User: The target is the DNA binding domain protein of 6-O-methylguanine DNA methyltransferase from Listeria.

Target sequence: MKGRPEIMIPAEFEERVFTIIKQIPRGKVTTYGQIAYMAKFPRHSRLVGSLLKKSVRPKTVPCHRVVNSMGRLVPGWEEQRYLLEEENVPFKPNGYVNLKLAFWQG

Starting minibinder: SEELRALRKKFRKEMKKLRAEMKKRGEKPTFFDYMMGIPDFLKDKLGYDPEKESEEFADAVNDLINDVAAEMVEEQEAEQ

The predicted pose of the binder on its target:
């Protein structure tokens, strides 16, 4: 046996992240930080963001329901706002999601 | 970077106040309580407007919010 393996299991983390995202109710949102916390890696909100950027976004996984801690949408993803508005997600005048009204913490 | 260090100190101070207030009510703040409390403080007391900042600075502030919230819950778990 070789020495100690790396303890990070990318596939297991990815599975946890997408399982959590699939549970976000229609009309609600959560944040990258909350997902990282729920996946047991609270210090790794950037890793959630990176995973979502590189993944294909099929309609079966509601990635559009994930925003940053201020409620900001993904830059350059114009459809995200439309998808959230169709779900009656409340927005602030500045274009950020109103997290106090729409937040899902699991 | 010096601005971010100053913000980190302010965020930690405000989150420790939140912890003390919730403790008086017999409550323990969750990650969500910290993550939402910092943005509220930032807007309400410091007048932060992410649309008036560079995209890089706004991203750094967002990372700082998550980092402080994680630190607060880790400190709570380490207490006896």
């Amino acid at each position: 046996m070789k020495g100690r393996p790396e303890i990070m299991i990318p596939a297991e983390f990815e599975e946890r992240v997408f399982t959590i995202i699939k549970q976000i109710p229609r009309g609600k949102v959560t944040t990258y930080g909350q997902i990282a916390y729920m996946a047991k890696f609270p210090r790794h909100s950037r890793l959630v963001g990176s995973l979502l950027k590189k993944s294909v976004r099929p309609k079966t996984v509601p990635c559009h329901r994930v925003v940053n801690s201020m409620g900001r949408l993904v830059p350059g993803w114009e459809e995200q706002r439309y998808l959230l508005e169709e779900e009656n997600v409340p927005f602030k005048p500045n274009g950020y999601v109103n997290l106090k009204l729409a937040f899902w913490q699991g | 970077s010096e601005e971010l260090r100053a913000l980190r100190k302010k965020f930690r101070k405000e989150m420790k106040k939140l912890r003390a207030e919730m403790k008086k009510r017999g409550e323990k703040p969750t990650f969500f309580d910290y993550m939402m409390g910092i943005p509220d403080f930032l807007k309400d007391k410091l007048g932060y407007d992410p649309e008036k900042e560079s995209e890089e600075f706004a991203d750094a502030v967002n990372d700082l919010i998550n980092d402080v919230a994680a630190e607060m819950v880790e400190e709570q778990e380490a207490e006896q």

All structures and outcomes here come from computer prediction, with nothing measured in a lab.

The first round changes the binder's F to L at position 31. What happens?

Advisor: F31 rests against target G33, Q34 and Y37. The mutation is expected to hurt. No reliable binding pose emerges, but leucine may be too short to cover this helical patch.

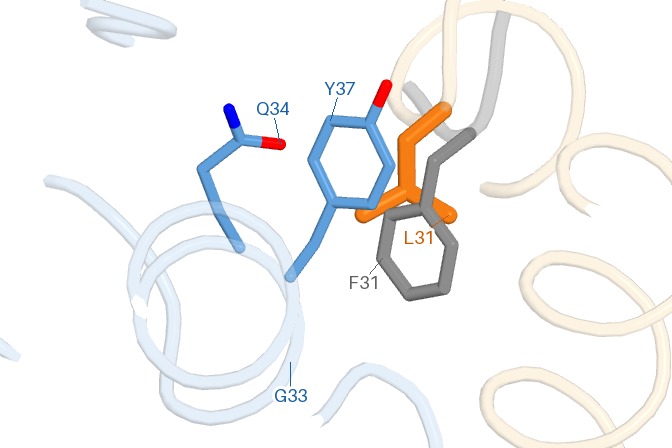
F to L at position 31 beside target G33, Q34 and Y37, with the old side chain gray, the new one orange and target residues blue. Each close-up shows one of several predicted models, with close polar atoms joined by dashes; only those that persist from model to model count as bonds in the text.

User: What about N to A at position 66?

Advisor: N66 touches target S45, and replacing it is expected to hurt badly. The binder's placement becomes uncertain; a polar amide plausibly suits serine better than a methyl group does.

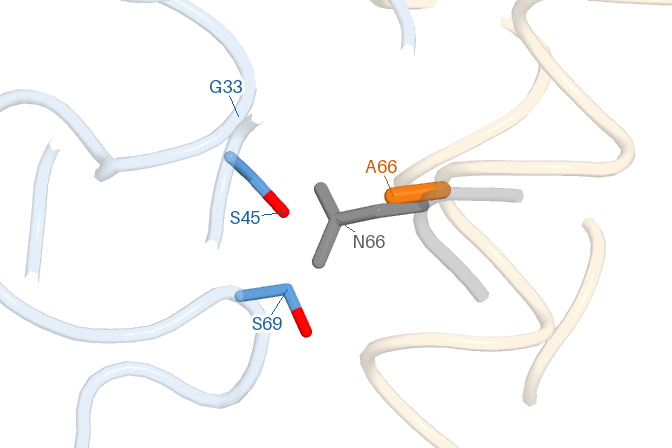
N to A at position 66, with target G33, S45 and S69.

User: And E to W at position 74?

Advisor: E74 forms a salt bridge with target R43. Tryptophan is expected to hurt greatly. Its contacts are unresolved, though losing the charge pair is a likely cause.

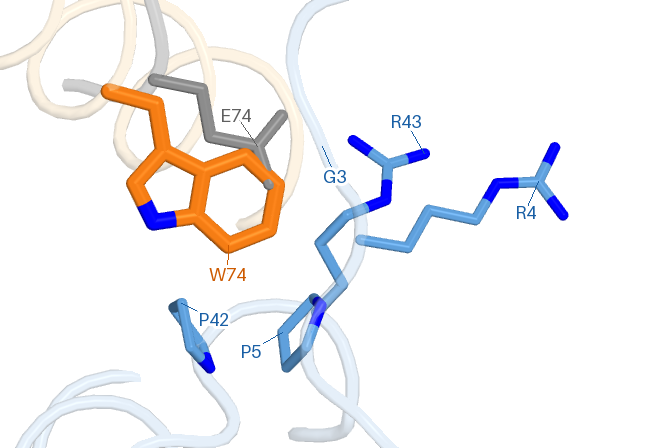
E to W at position 74, near target P42 and R43.

User: How does E to Y at position 71 fare?

Advisor: E71 lies against target R43. This mutation is expected to hurt a lot, leaving no dependable pose. The arginine may favor an acidic neighbor even without a salt bridge.

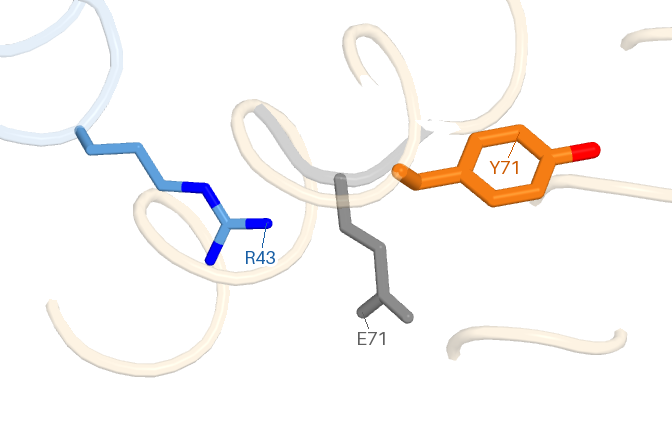
E to Y at position 71, overlaid on the earlier design's pose beside target R43.

User: What if P to A at position 39 comes with N to I at position 62?

Advisor: P39 contacts target M70, while N62 touches target N68 and hydrogen bonds with S69, including its backbone. Together the mutations are expected to hurt severely, and the pose is unclear. Isoleucine's side chain cannot hydrogen bond, but either change could be responsible.

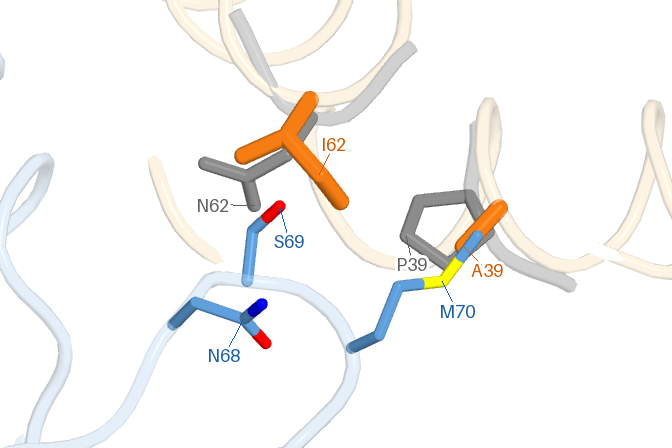
P to A at position 39 and N to I at position 62, with target N68, S69 and M70.

User: What does E to K at position 71 do?

Advisor: It reverses the charge of the residue lying against target R43, and is expected to hurt badly. No trustworthy pose results. As with tyrosine, the acid is lost, and lysine may add repulsion.

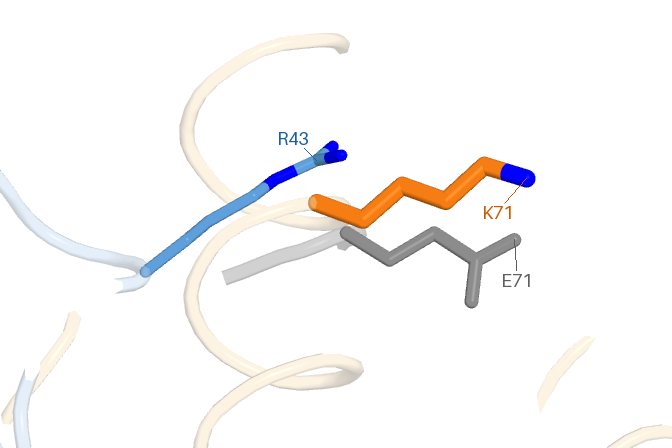
E to K at position 71, beside target R43.

User: And K to A at position 43?

Advisor: The binder's K43 has no lasting contact with the target. Alanine is expected to hurt greatly and leaves the pose uncertain. The contacts don't explain why.

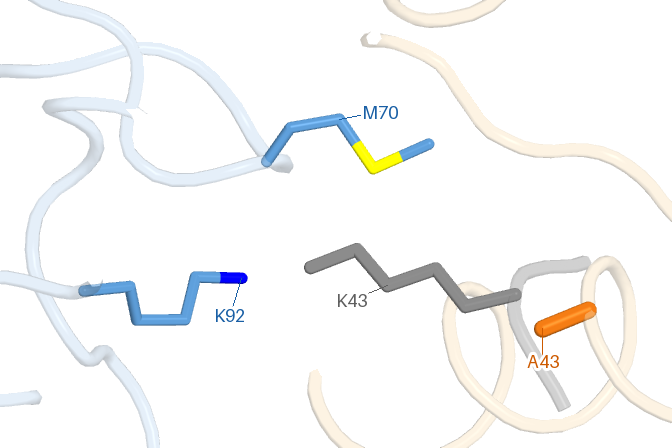
K to A at position 43, with target M70 and K92.

User: What about N to H at position 62?

Advisor: N62 touches target N68 and hydrogen bonds with S69. Histidine is expected to hurt. The complex is poorly defined, but the ring may not fit where a short polar group does.

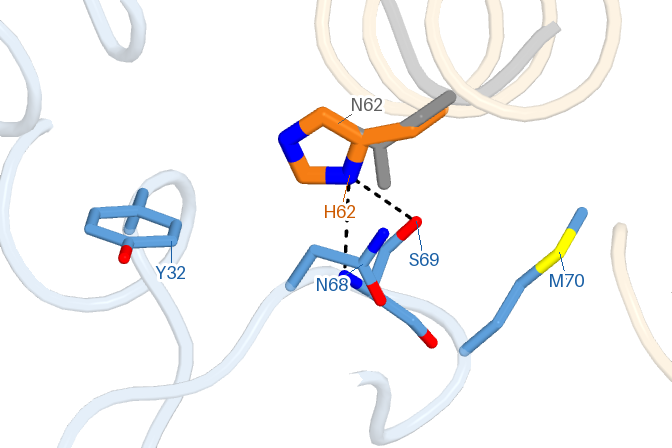
N to H at position 62, among target Y32, N68, S69 and M70.

User: How about K to W at position 43 with N to Q at position 62?

Advisor: Binder K43 has no consistent partner, while N62 engages target N68 and S69. The pair is expected to hurt severely, with no reliable placement. Glutamine's extra length could misalign the hydrogen bonds, though its effect can't be separated from tryptophan's.

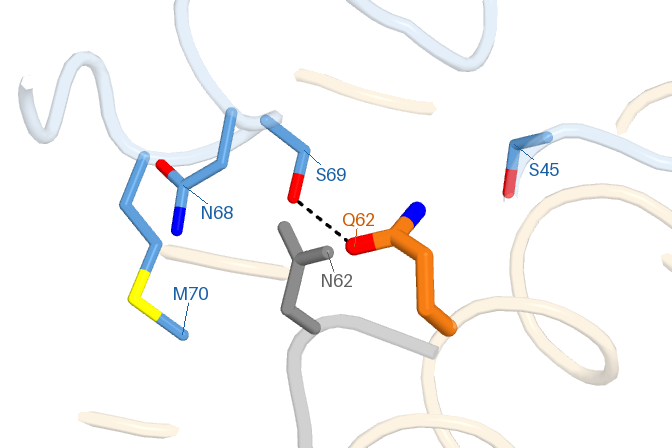
N to Q at position 62, with target S45, N68, S69 and M70.

User: What comes of I to L at position 65?

Advisor: I65 only grazes target S69 and M70. Leucine is expected to hurt, and its contacts are uncertain. Since size and hydrophobicity hardly change, shape may matter here.

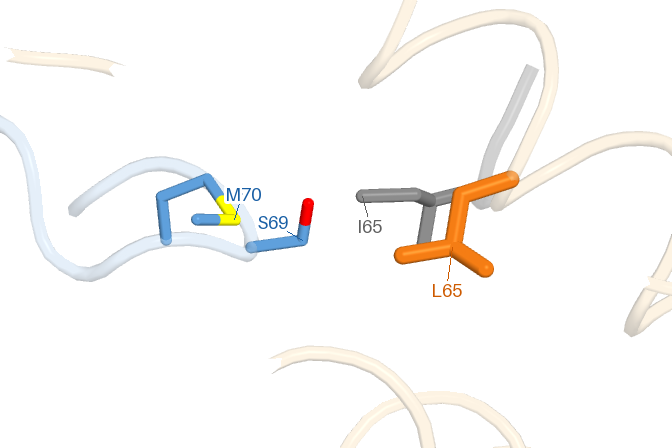
I to L at position 65, overlaid on the earlier design's pose near target S69 and M70.

User: And D to N at position 59?

Advisor: D59 just brushes target R72. The mutation is expected to hurt a great deal. There is no firm pose to inspect, but asparagine's similar shape suggests that the lost charge matters.

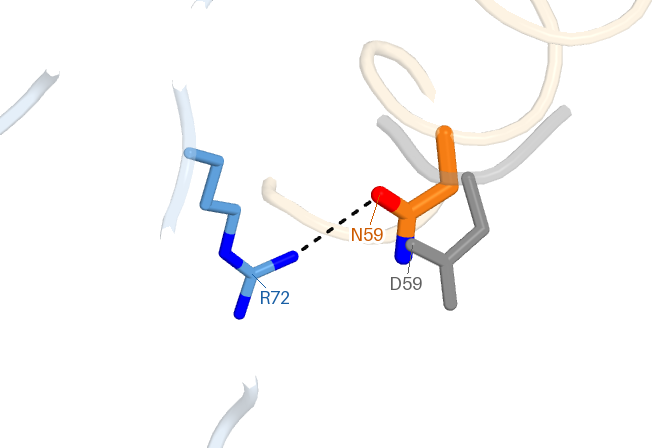
D to N at position 59, beside target R72.

User: What about K to A at position 43 with D to E at position 67?

Advisor: Binder K43 lacks a stable contact, and D67 forms a salt bridge with target R43. The combination is expected to hurt, though less than the alanine alone. Glutamate may partly compensate, but the pose is too uncertain to show how. The starting sequence remains the best design so far.

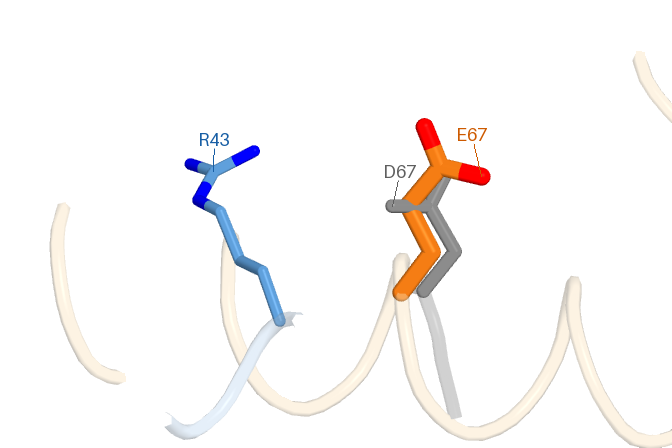
D to E at position 67, beside target R43.

User: How does K to E at position 43 fare?

Advisor: Binder K43, again, has no regular partner. Glutamate is expected to help greatly, making this the best design so far. E43 forms a salt bridge with target K92 and leans on M70. Elsewhere, binder D44 pairs with target K100, and binder M36 and I65 meet target F103 and S69, respectively. Binder N66 and A70 lose target S45 and P42. Since alanine also removes the positive charge, the benefit probably comes from glutamate's own interactions.

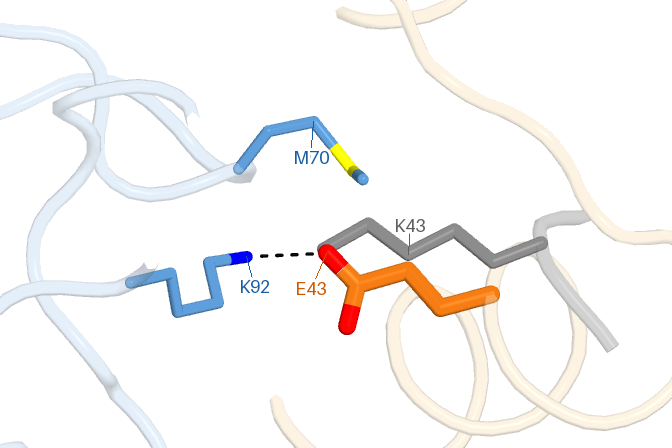
K to E at position 43, with target M70 and K92.

User: With E43 carried forward, what does A to K at position 58 do?

Advisor: A58 makes no persistent contact with the target. Lysine is expected to hurt badly, so alanine stays. K58 sits close to target R72, suggesting repulsion. Binder E51 loses its hydrogen bond and packing with target Y96, and binder I65 leaves target S69, although binder A70 regains target P42.

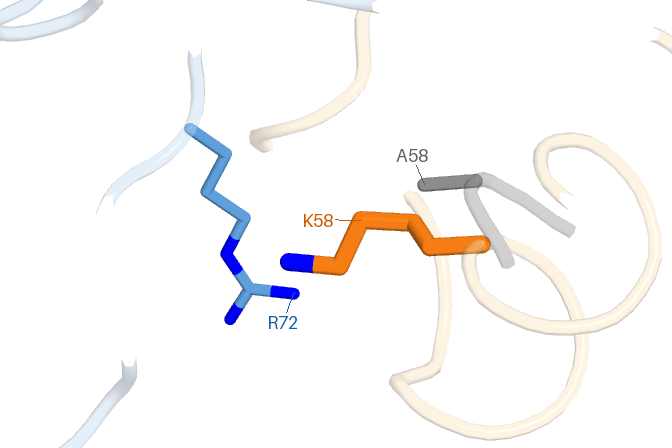
A to K at position 58, beside target R72.

User: And P to N at position 39?

Advisor: P39 rests on target M70. Asparagine is expected to help, and joins E43 in the best design so far. N39 keeps that contact and hydrogen bonds to the backbone of target S69, which proline's side chain cannot do and which may explain the gain. Binder M35 picks up target T31 and S69, and binder N66 regains target S45. Binder M36, E43 and D44 lose target F103, M70 and K100, respectively.

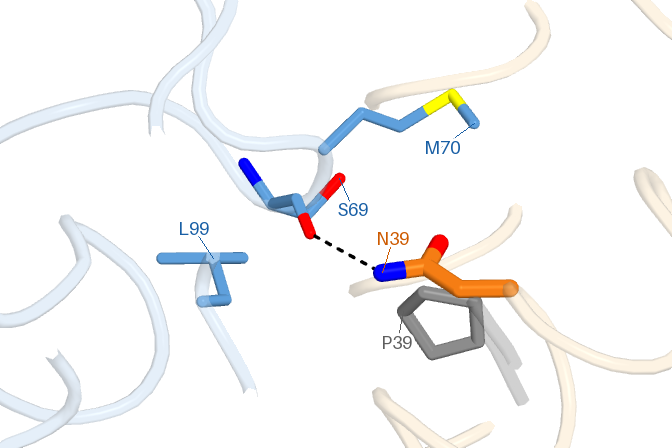
P to N at position 39, with target S69, M70 and L99.

User: On that design, what about F to R at position 31 with N to D at position 62?

Advisor: F31 covers target G33, Q34 and Y37, while N62 touches target N68 and hydrogen bonds with S69. This round is expected to help, and both mutations enter the best design so far. R31 and D62 preserve those contacts. Binder E51 gains a salt bridge with target R72, binder F32 and E43 meet target L99 and M70, and binder E74 loses target P42. Arginine may have the reach that leucine lacks, and aspartate keeps asparagine's compact shape, but neither can be credited alone.

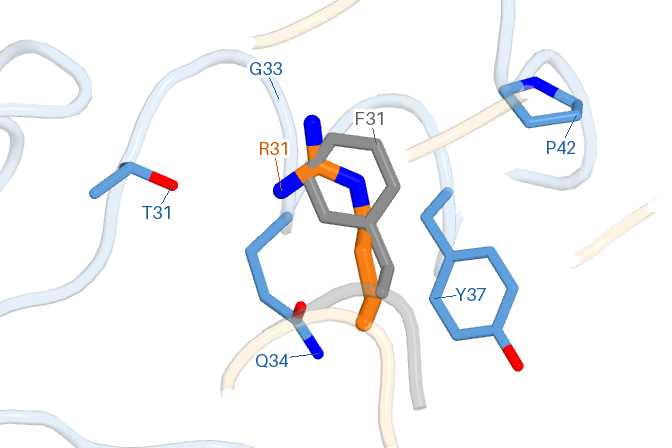
F to R at position 31, near target G33, Q34 and Y37.

User: What happens with D to E at position 63?

Advisor: D63 sits against target R46 in a salt bridge. The mutation is expected to be roughly neutral and isn't kept. E63 makes the same contacts, so this site seems to tolerate either length of acid.

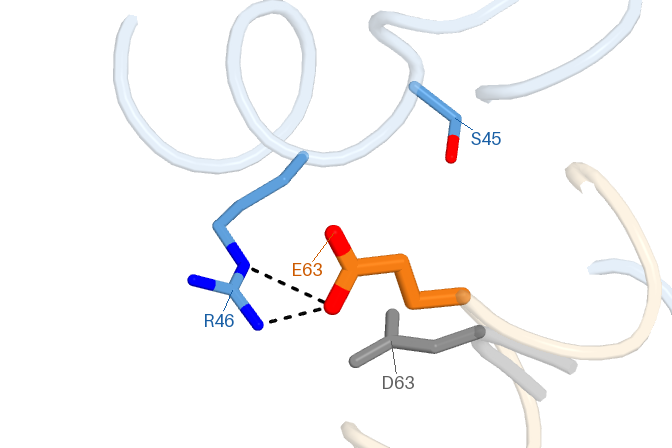
D to E at position 63, with target S45 and R46.

User: And I to M at position 65?

Advisor: I65 now nestles against target S69 and M70. Methionine is expected to hurt greatly, so isoleucine stays. M65 touches the same residues, while binder N66 gains a hydrogen bond to target S69 and binder E43 loses target M70. These shifts hardly explain so large an effect, but together with leucine's result it suggests a preference for isoleucine's branching.

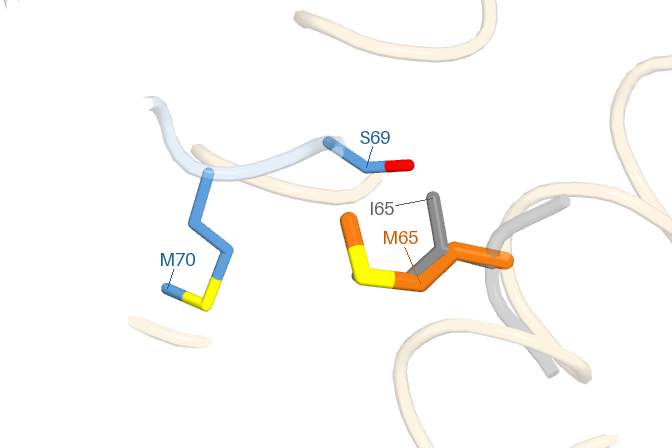
I to M at position 65, with target S69 and M70.

User: Which design is best overall?

Advisor: It combines F to R at position 31, P to N at position 39, K to E at position 43 and N to D at position 62. Together these are expected to help greatly relative to the start, and the interface is predicted with confidence.

Final sequence: SEELRALRKKFRKEMKKLRAEMKKRGEKPTRFDYMMGINDFLEDKLGYDPEKESEEFADAVDDLINDVAAEMVEEQEAEQ

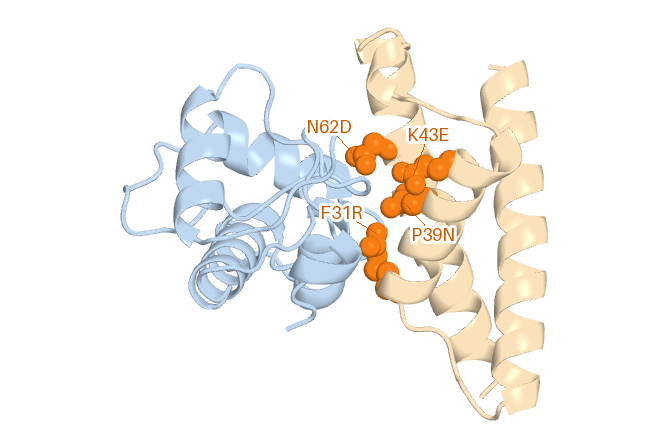
The whole final complex, with the target pale blue, the binder pale orange and side chains that differ from the start as orange spheres.

User: What does this target want from a binder?

Advisor: The predictions favor acids facing its basic residues: binder E43 with target K92, D40 with target K100, E51 and E55 with target R72, D63 or E63 with target R46, and E74 with target R43. They also favor keeping binder D59 and E71.

At the target's loop from N68 to M70, they favor short hydrogen bonding side chains at binder positions 39 and 62, with isoleucine at 65. Nearby, binder N66 hydrogen bonds with target S45. A large side chain at binder position 31 covers the helix around target Y37. Binder F32, M35, M36, Y48 and P50 add modelled packing, though no round varies them.

The predictions argue against lysine near target R43 or R72, removing the acids at binder positions 59, 71 or 74, trimming 43 or 66 to alanine, enlarging 62, or treating hydrophobic side chains at 65 as interchangeable.